The target is a rhodanese-related sulfurtransferase, from a family of enzymes that pass sulfur between molecules. The site is a largely helical surface where aliphatic side chains lie among polar and charged ones, and the binder is a nanobody.

Target sequence: MDGEIGHEELEAILENGTDARVVDIRSPGAYERGHIPGSENVPLQQLVDDIEQFAGAERVVTVCPHGKSSVQAARLIASYEEFSGRAESFGPGLSAWDGPIESGRGEAETAGEGAGAPADEGPDAPF

Starting nanobody: QVQLQESGGGLVQPGGSLRLSCAASGTDLEDNLLGWYRQAPGKERELVASIFSAGTTGYAESVEGRFTISRDNVKNTLYLQMNSLKPEDTAMYYCRDIDTDSWGQGTQVTVSS

The predicted pose of the binder on its target:
């Protein structure tokens, strides 16, 4: 794992449109009710099965509610033999994130991509 | 120094079960990211199951529903319960503490009629 990043680095990644992937490891329900814009959902319990998607990725930043599980998710990604990029975690976690939030479950959303409150639907969705 | 010792491998018929154990010393497994890996003859070592410090588990598709990873924090031991074993599960099985990058020596599982 290549370390933890803070608010300023994550905001810069989101604004500059880099090739970094922001990976939200919460449940699909928690993600759909509110997530960082541009992030993708790879739930923690699916990460082993989905690990091959990170082959050739240049930079991955993992995100969870409190910045603890995302450290281990980043370490798991960094340990994957076909991954040669940078794997980092967002240390403050979503509970401390005060930037933009959007909701998203595709075009069938009740209010499109509007922000939603986090909800408790999965194993790692405490807020 | 972290030391990991696997046991519980052996010869079993298709459809059978085995329980692998990995006893740890020099670290507490409770707070660490742990995994079971396997290496079949002529193949690359692959991750088959992991358990995170908070208790969330993950599995490779090839073993989902048949294998269960678990941890006993009192005994400081990692387990892999393997059910409905297939010939394709034949491999050397390794436990790993991913946080410390520590490997056991491996235990052989052979599934043959």

Residues are numbered sequentially along each chain, not by an antibody scheme. Every structure and outcome here is computed, and none comes from measurement.

One helical stretch of the site carries L44, Q45, V48 and D49; another carries S69, Q72, R75, L76 and S79, with E81 in the following loop. In the starting design, which is the first lead, the binder's L33 (CDR1) rests on the target's Q72, R75 and L76. In CDR2, F52 lies against L44 and Q72, S53 hydrogen-bonds to Q72, and T56 meets L44 and Q45. D99 in CDR3 forms a salt bridge with R75, and framework L47 covers V48 and L76. All substitutions are made in the binder.

## Variant 1: N32→Y/G58→Q

The predicted effect of N32→Y/G58→Q is strongly negative. In the lead, N32 in CDR1 grazes the target's Q72, and G58 in CDR2 lies just within reach of Q45 and V48. With both enlarged, no reliable binding arrangement emerges. Crowding is plausible, but either substitution could be responsible.

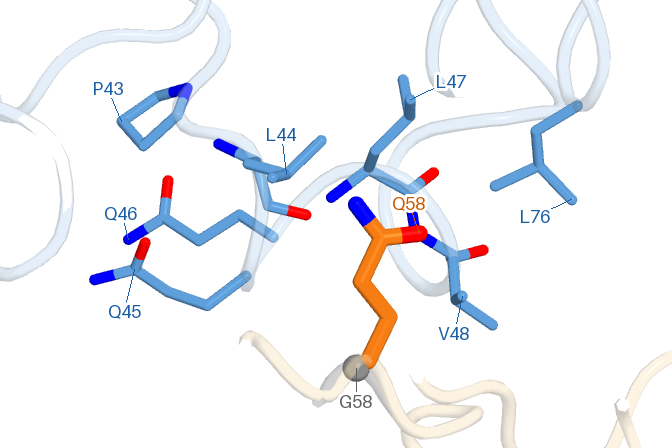
G58→Q laid onto the earlier pose near target Q45 and V48, with the old residue gray, the new one orange and target residues blue. Here and below, any dashes link polar atoms that lie close in one sampled model; some don't hold up in repeat predictions, and the text doesn't count them.

## Variant 2: D28→K/A54→T

D28→K/A54→T is predicted to be beneficial. Position 28 in CDR1 makes no persistent target contact with either charge, while T54 in CDR2 just reaches the target's S69, which alanine does not. So light a touch hardly explains the gain, and neither substitution can be credited alone. Both enter the current lead.

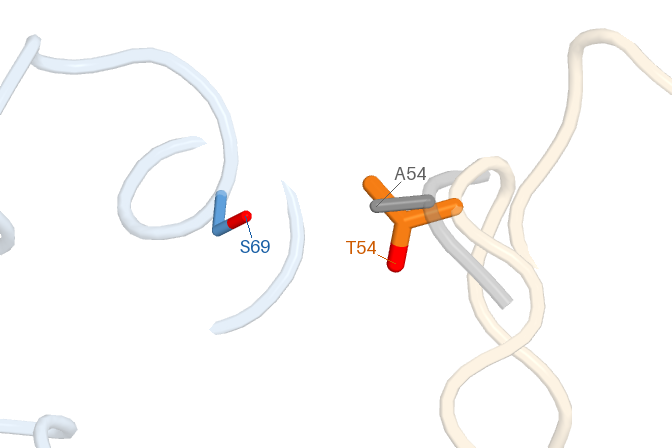
A54→T beside target S69.

## Variant 3: T56→I

T56→I is expected to hurt. Isoleucine sits against the target's L44 and Q45 just as threonine does, but the surroundings shift. The binder's F52 gains V48 and A73, while its L47 loses V48 and its E61 loses a backbone hydrogen bond to D49. The larger, nonpolar side chain may seat the binder less well, and it is not kept.

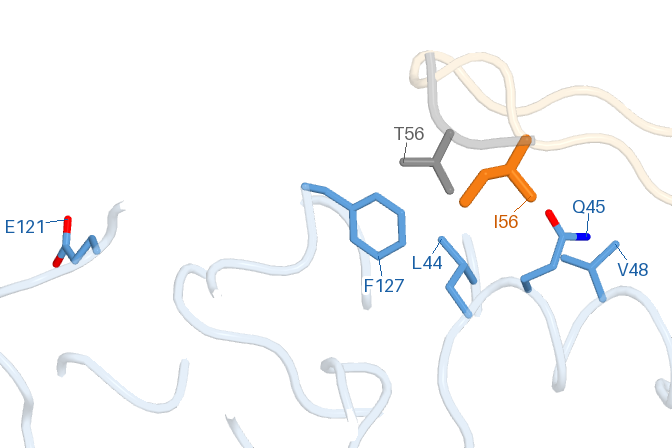
T56→I with target L44, Q45 and V48.

## Variant 4: S50→F

With S50→F, the modelled interaction gets stronger. Serine at this CDR2 position scarcely reaches the target's V48 and L76, whereas phenylalanine packs against both, probably burying a greasy patch that the small polar residue leaves poorly covered. The binder's F52 also gains S69 and A73, although L33 eases off Q72 and T56 off L44. F50 is carried forward.

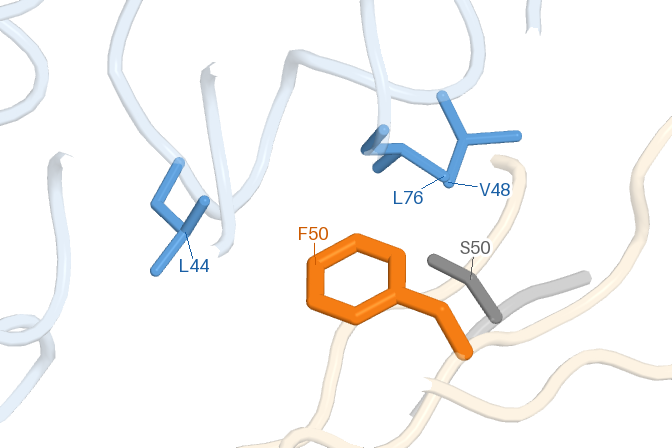
S50→F with target L44, V48 and L76.

## Variant 5: F52→R

F52→R is predicted to be strongly deleterious. The lead's F52 nestles among the target's L44, S69, Q72 and A73, and with arginine the complex has no dependable pose. These uncharged neighbours offer no salt bridge, so burying a long cation among them is probably costly. F52 stays.

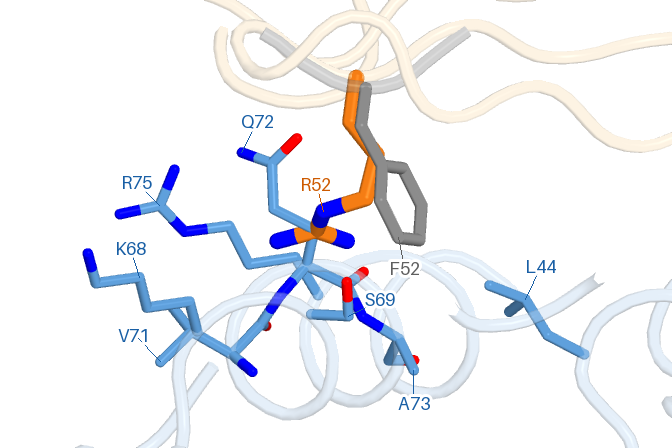
F52→R laid onto the earlier pose among target L44, S69, Q72 and A73.

## Variant 6: G58→M

The nanobody carrying G58→M is predicted to bind much more weakly. Glycine only brushes the target's V48, and methionine leaves the binder without a well-defined placement. Since this substitution comes alone, it shows that position 58 is sensitive in its own right. A hydrophobic neighbour seems no help where there is little room for a side chain, or where the backbone needs glycine's freedom.

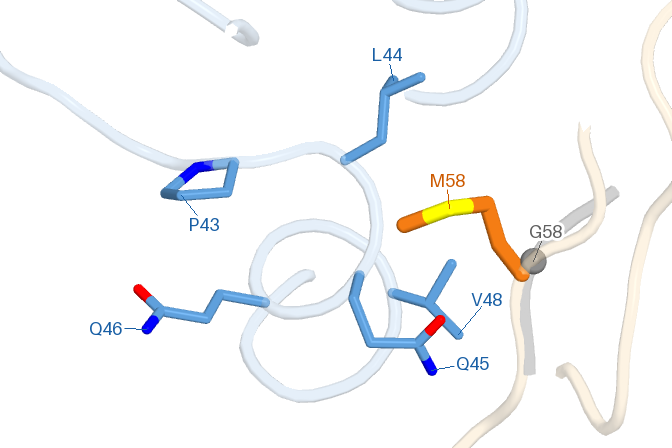
G58→M near target L44, Q45 and V48.

## Variant 7: R96→M

R96→M is expected to hurt badly. Arginine, at the base of CDR3, has only a glancing contact with the target's S79; methionine has no lasting contact, and the binder's L33 regains Q72. These small changes do not account for the result. R96 may support its own loop or complement this acidic target's overall charge, and the lead retains it.

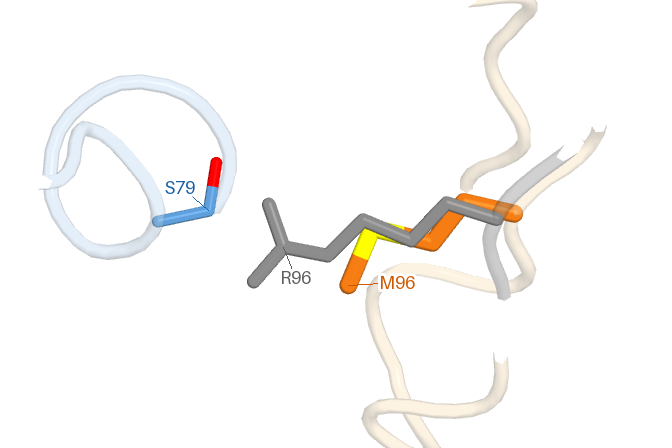
R96→M beside target S79.

## Variant 8: S53→G/I98→R

For S53→G/I98→R, the predicted effect is strongly negative. Glycine gives up the hydrogen bonds between S53 and the target's Q72. I98 in CDR3 lies loosely over R75, L76 and S79, but the variant docks differently, with R98 forming a salt bridge to the target's E52 and a hydrogen bond to the backbone of D49. Lost bonding to Q72 or repulsion from R75 could each drive the move, and the new bonds evidently do not compensate.

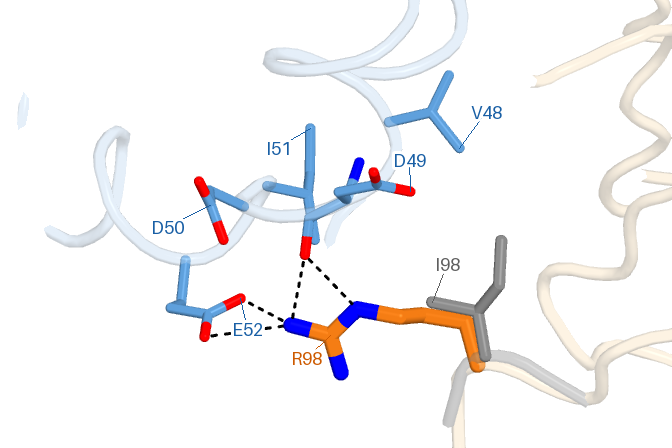
I98→R, with the old binder laid onto the new pose, near target D49 and E52.

## Variant 9: L33→D/T56→Q

The modelled interaction gets far weaker with L33→D/T56→Q. In the current lead, L33 presses on the target's R75 and L76, while T56 skims L44 and S69. The variant finds no convincing pose. Aspartate might seem a partner for R75, but it also puts a charge against L76, a likely penalty that cannot be separated from the effect of Q56.

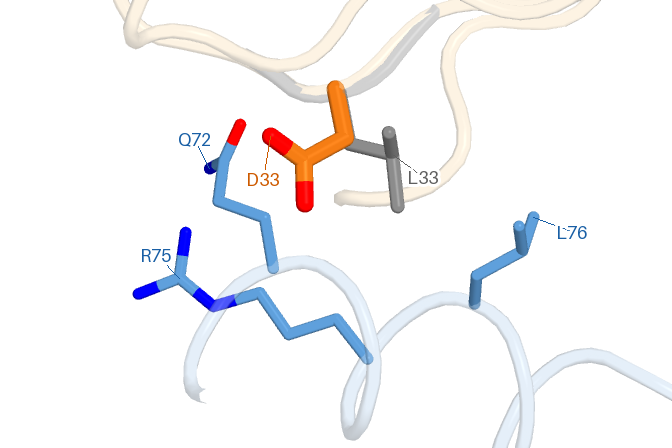
L33→D laid onto the earlier pose by target Q72, R75 and L76.

## Variant 10: F52→I

F52→I is expected to help. Isoleucine keeps the target's S69 and Q72 but draws back from L44 and A73. Around it, the binder's D31 gains a backbone hydrogen bond to Q72, L33 returns to Q72 and T56 to L44, while framework L47 loses L76. A more compact hydrophobic residue appears to let its neighbours settle closer. This variant becomes the current lead.

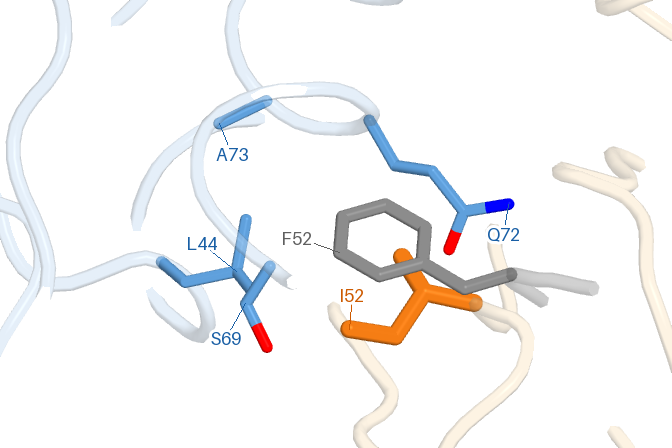
F52→I with target L44, S69, Q72 and A73.

## Variant 11: F50→S

The reversion F50→S is predicted to be highly deleterious. The ring now spans the target's L44, V48 and L76, whereas serine makes only faint contact with the last two. The binder's I52 also loses S69, and its E44 approaches the like-charged E82. Framework L47 recovers L76, but apparently cannot replace the ring's hydrophobic cover. F50 remains.

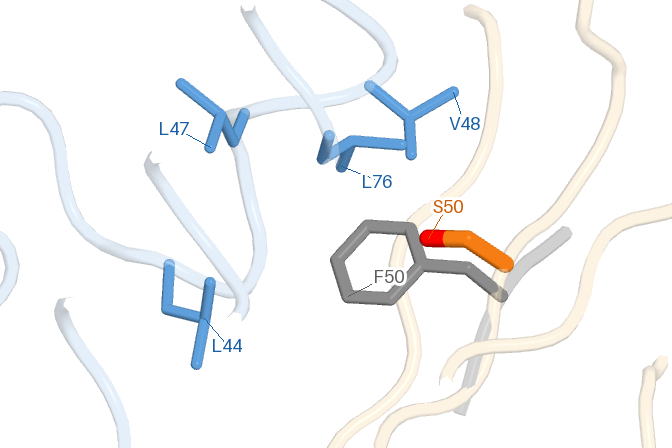
F50→S with target L44, L47, V48 and L76.

## Variant 12: T56→G

T56→G is predicted to be neutral. Packing against the target's L44 dwindles to a light touch, while the binder's T54 gains a hydrogen bond to S69 and F50 reaches the target's L47. These gains may offset the loss. Position 56 seems to tolerate shrinking better than added bulk, and the lead keeps threonine.

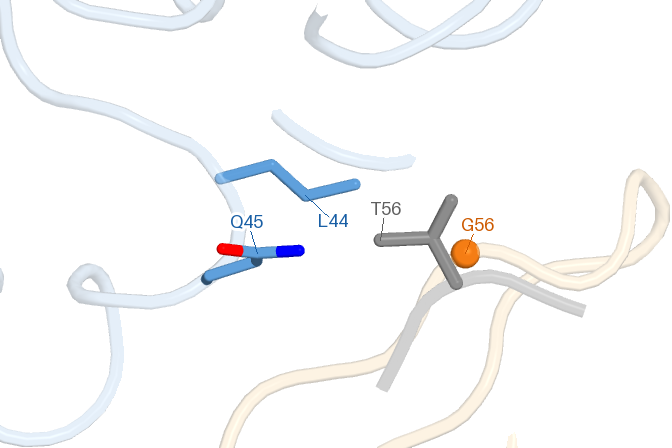
T56→G beside target L44 and Q45.

## Variant 13: L33→V/G58→A

With L33→V/G58→A, the nanobody is predicted to bind more weakly. Leucine covers the target's Q72, R75 and L76, but the shorter valine holds only Q72. A58 packs against Q45, F50 reaches the target's L47, and R96 hydrogen-bonds to the backbone of S79. The lost reach at position 33 may outweigh these additions, though alanine could carry its own cost. Neither substitution is kept.

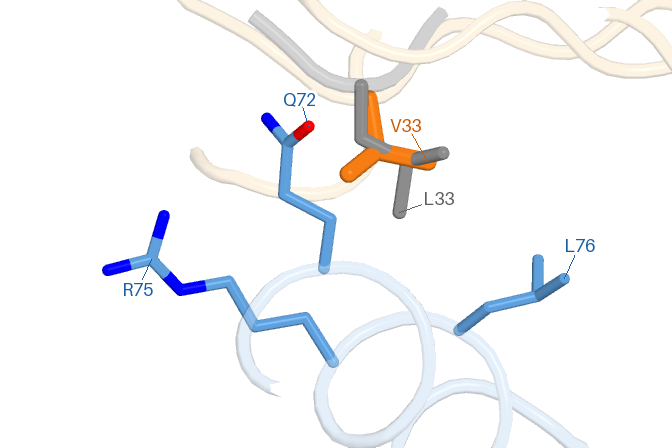
L33→V with target Q72, R75 and L76.

## Variant 14: L33→I/G58→T

L33→I/G58→T has a sharply negative predicted effect. The lead's L33 lies across the target's Q72, R75 and L76, and G58 sits near Q45 and V48; the variant cannot be placed with confidence. Both new residues branch next to the backbone, which may be awkward at a close interface. Given the result with M58, isoleucine need not be the cause.

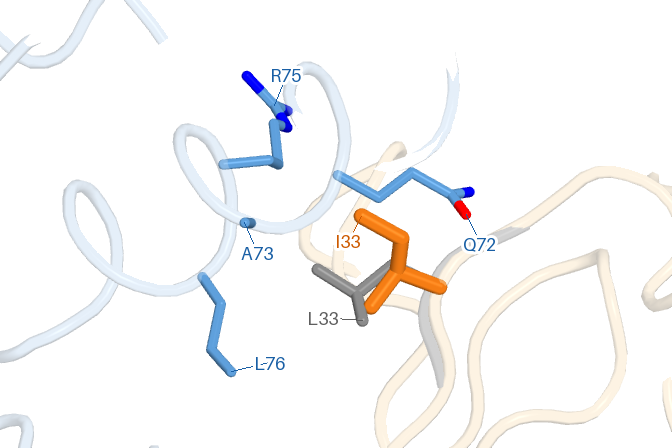
L33→I laid onto the earlier pose by target Q72, R75 and L76.

## Variant 15: I52→Y/D99→K

I52→Y/D99→K is expected to do considerable harm. The binder adopts another pose, in which Y52 leaves the target's S69 and Q72 to lie on L76, S79 and Y80 and hydrogen-bond to the backbone of E81. The salt bridge from D99 to R75 disappears, and K99 finds no stable partner. Charge reversal opposite R75 and extra bulk at position 52 are both plausible causes.

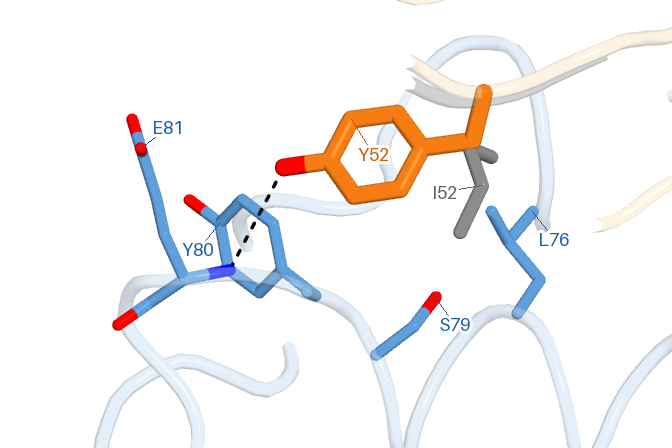
I52→Y, with the old binder laid onto the new pose, near target L76, S79, Y80 and E81.

## Variant 16: L33→Y

With L33→Y, the modelled interaction weakens greatly. Leucine's fit against the target's Q72, R75 and L76 gives way to no credible pose. This single substitution suggests that the space cannot take a large aromatic ring. Together with the earlier paired changes, it points to a narrow preference for leucine's size and shape.

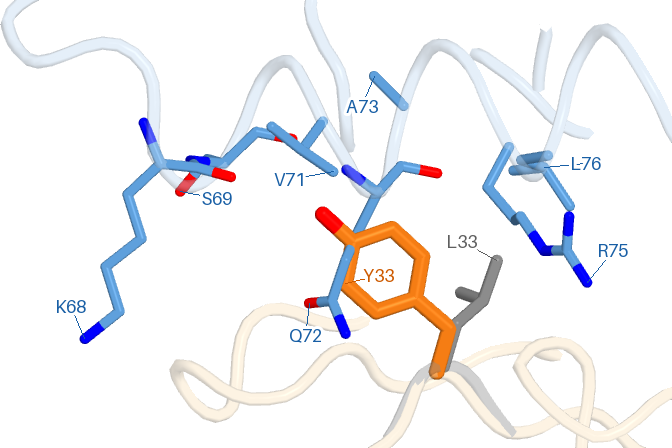
L33→Y laid onto the earlier pose near target Q72, R75 and L76.

## Variant 17: Y59→F

Y59→F makes essentially no predicted difference. Either ring at this CDR2 position merely skirts the target's Q45, V48 and D49, so the hydroxyl seems to contribute little. The lead keeps tyrosine.

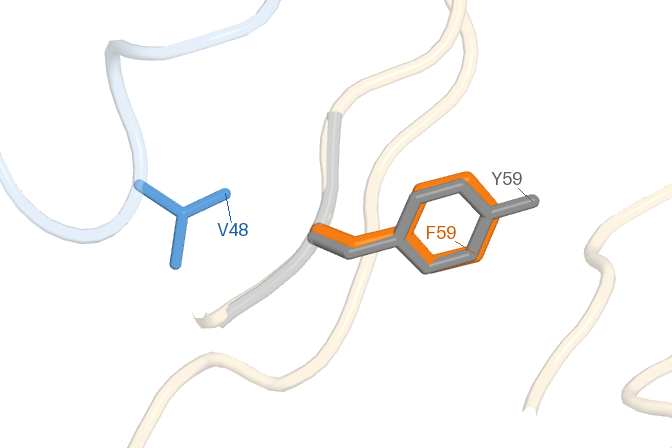
Y59→F near target V48.

## Variant 18: I98→D

I98→D is predicted to be severely deleterious. Isoleucine touches the target's R75, L76 and S79 only lightly, yet aspartate leaves no trustworthy pose. Despite the nearby arginine, this position probably needs nonpolar surface: a carboxylate would have to shed water beside L76 and would sit next to the binder's own D99.

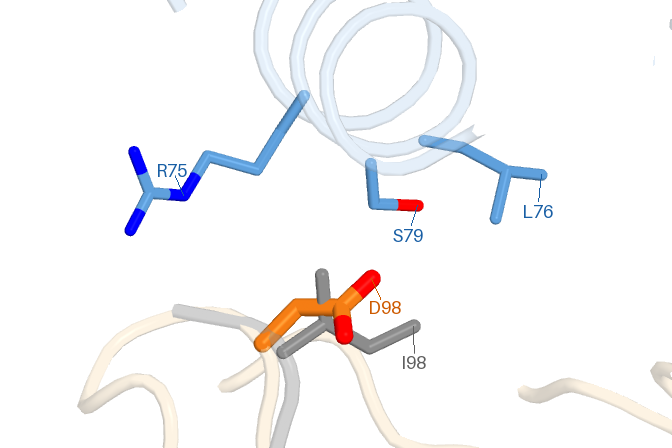
I98→D laid onto the earlier pose by target R75, L76 and S79.

## Variant 19: T57→S/I98→F

The nanobody with T57→S/I98→F is predicted to bind more tightly. Position 57 in CDR2 grazes the target's Q45 before and after, whereas F98 turns loose contact with R75, L76 and S79 into firm packing. A broad ring suits both leucine and the long side chain of arginine, making F98 the likelier contributor, though it is not tried alone. Both substitutions are kept.

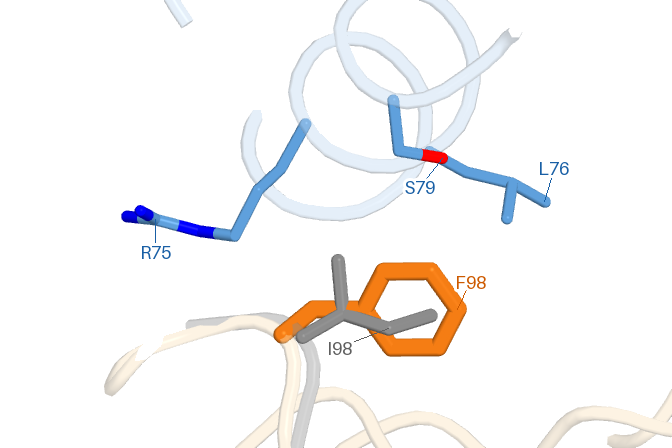
I98→F with target R75, L76 and S79.

## What the target asks of a binder

Variant 19 is the best design overall. It carries D28→K/S50→F/F52→I/A54→T/T57→S/I98→F, has a confidently modelled interface, and is predicted to bind far more tightly than the start.

Final nanobody: QVQLQESGGGLVQPGGSLRLSCAASGTKLEDNLLGWYRQAPGKERELVAFIISTGTSGYAESVEGRFTISRDNVKNTLYLQMNSLKPEDTAMYYCRDFDTDSWGQGTQVTVSS

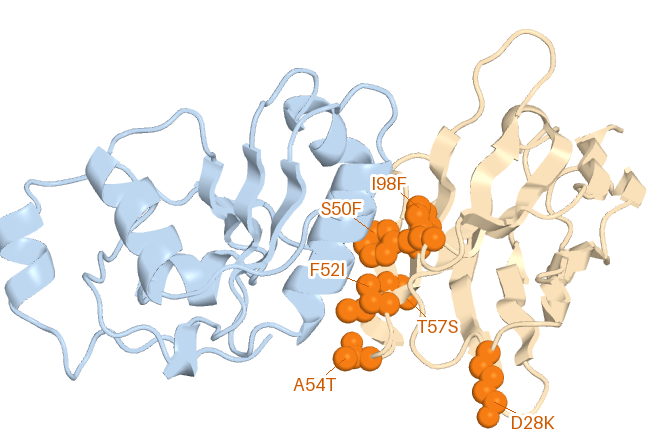
The whole final complex, with the target pale blue, the binder pale orange and side chains that differ from the start as orange spheres.

The predictions favor fitted hydrophobic cover across both helical stretches. That means phenylalanine at binder position 50 over the target's L44, V48 and L76, compact isoleucine at 52 against L44, S69 and Q72, and leucine at 33 on R75 and L76, probably best joined by an aromatic residue at 98. The favored designs also retain hydrogen bonding from S53 to Q72 and the salt bridge from D99 to R75, although neither is tested in isolation. R96 is worth keeping despite its sparse contact.

The predictions disfavor charge at 52 or 98, and probably at 33, as well as a large ring at 33, a small polar residue at 50 and added bulk at 56. Position 58 is best left as glycine. Shrinking residue 56 or removing the hydroxyl at 59 is expected to matter little.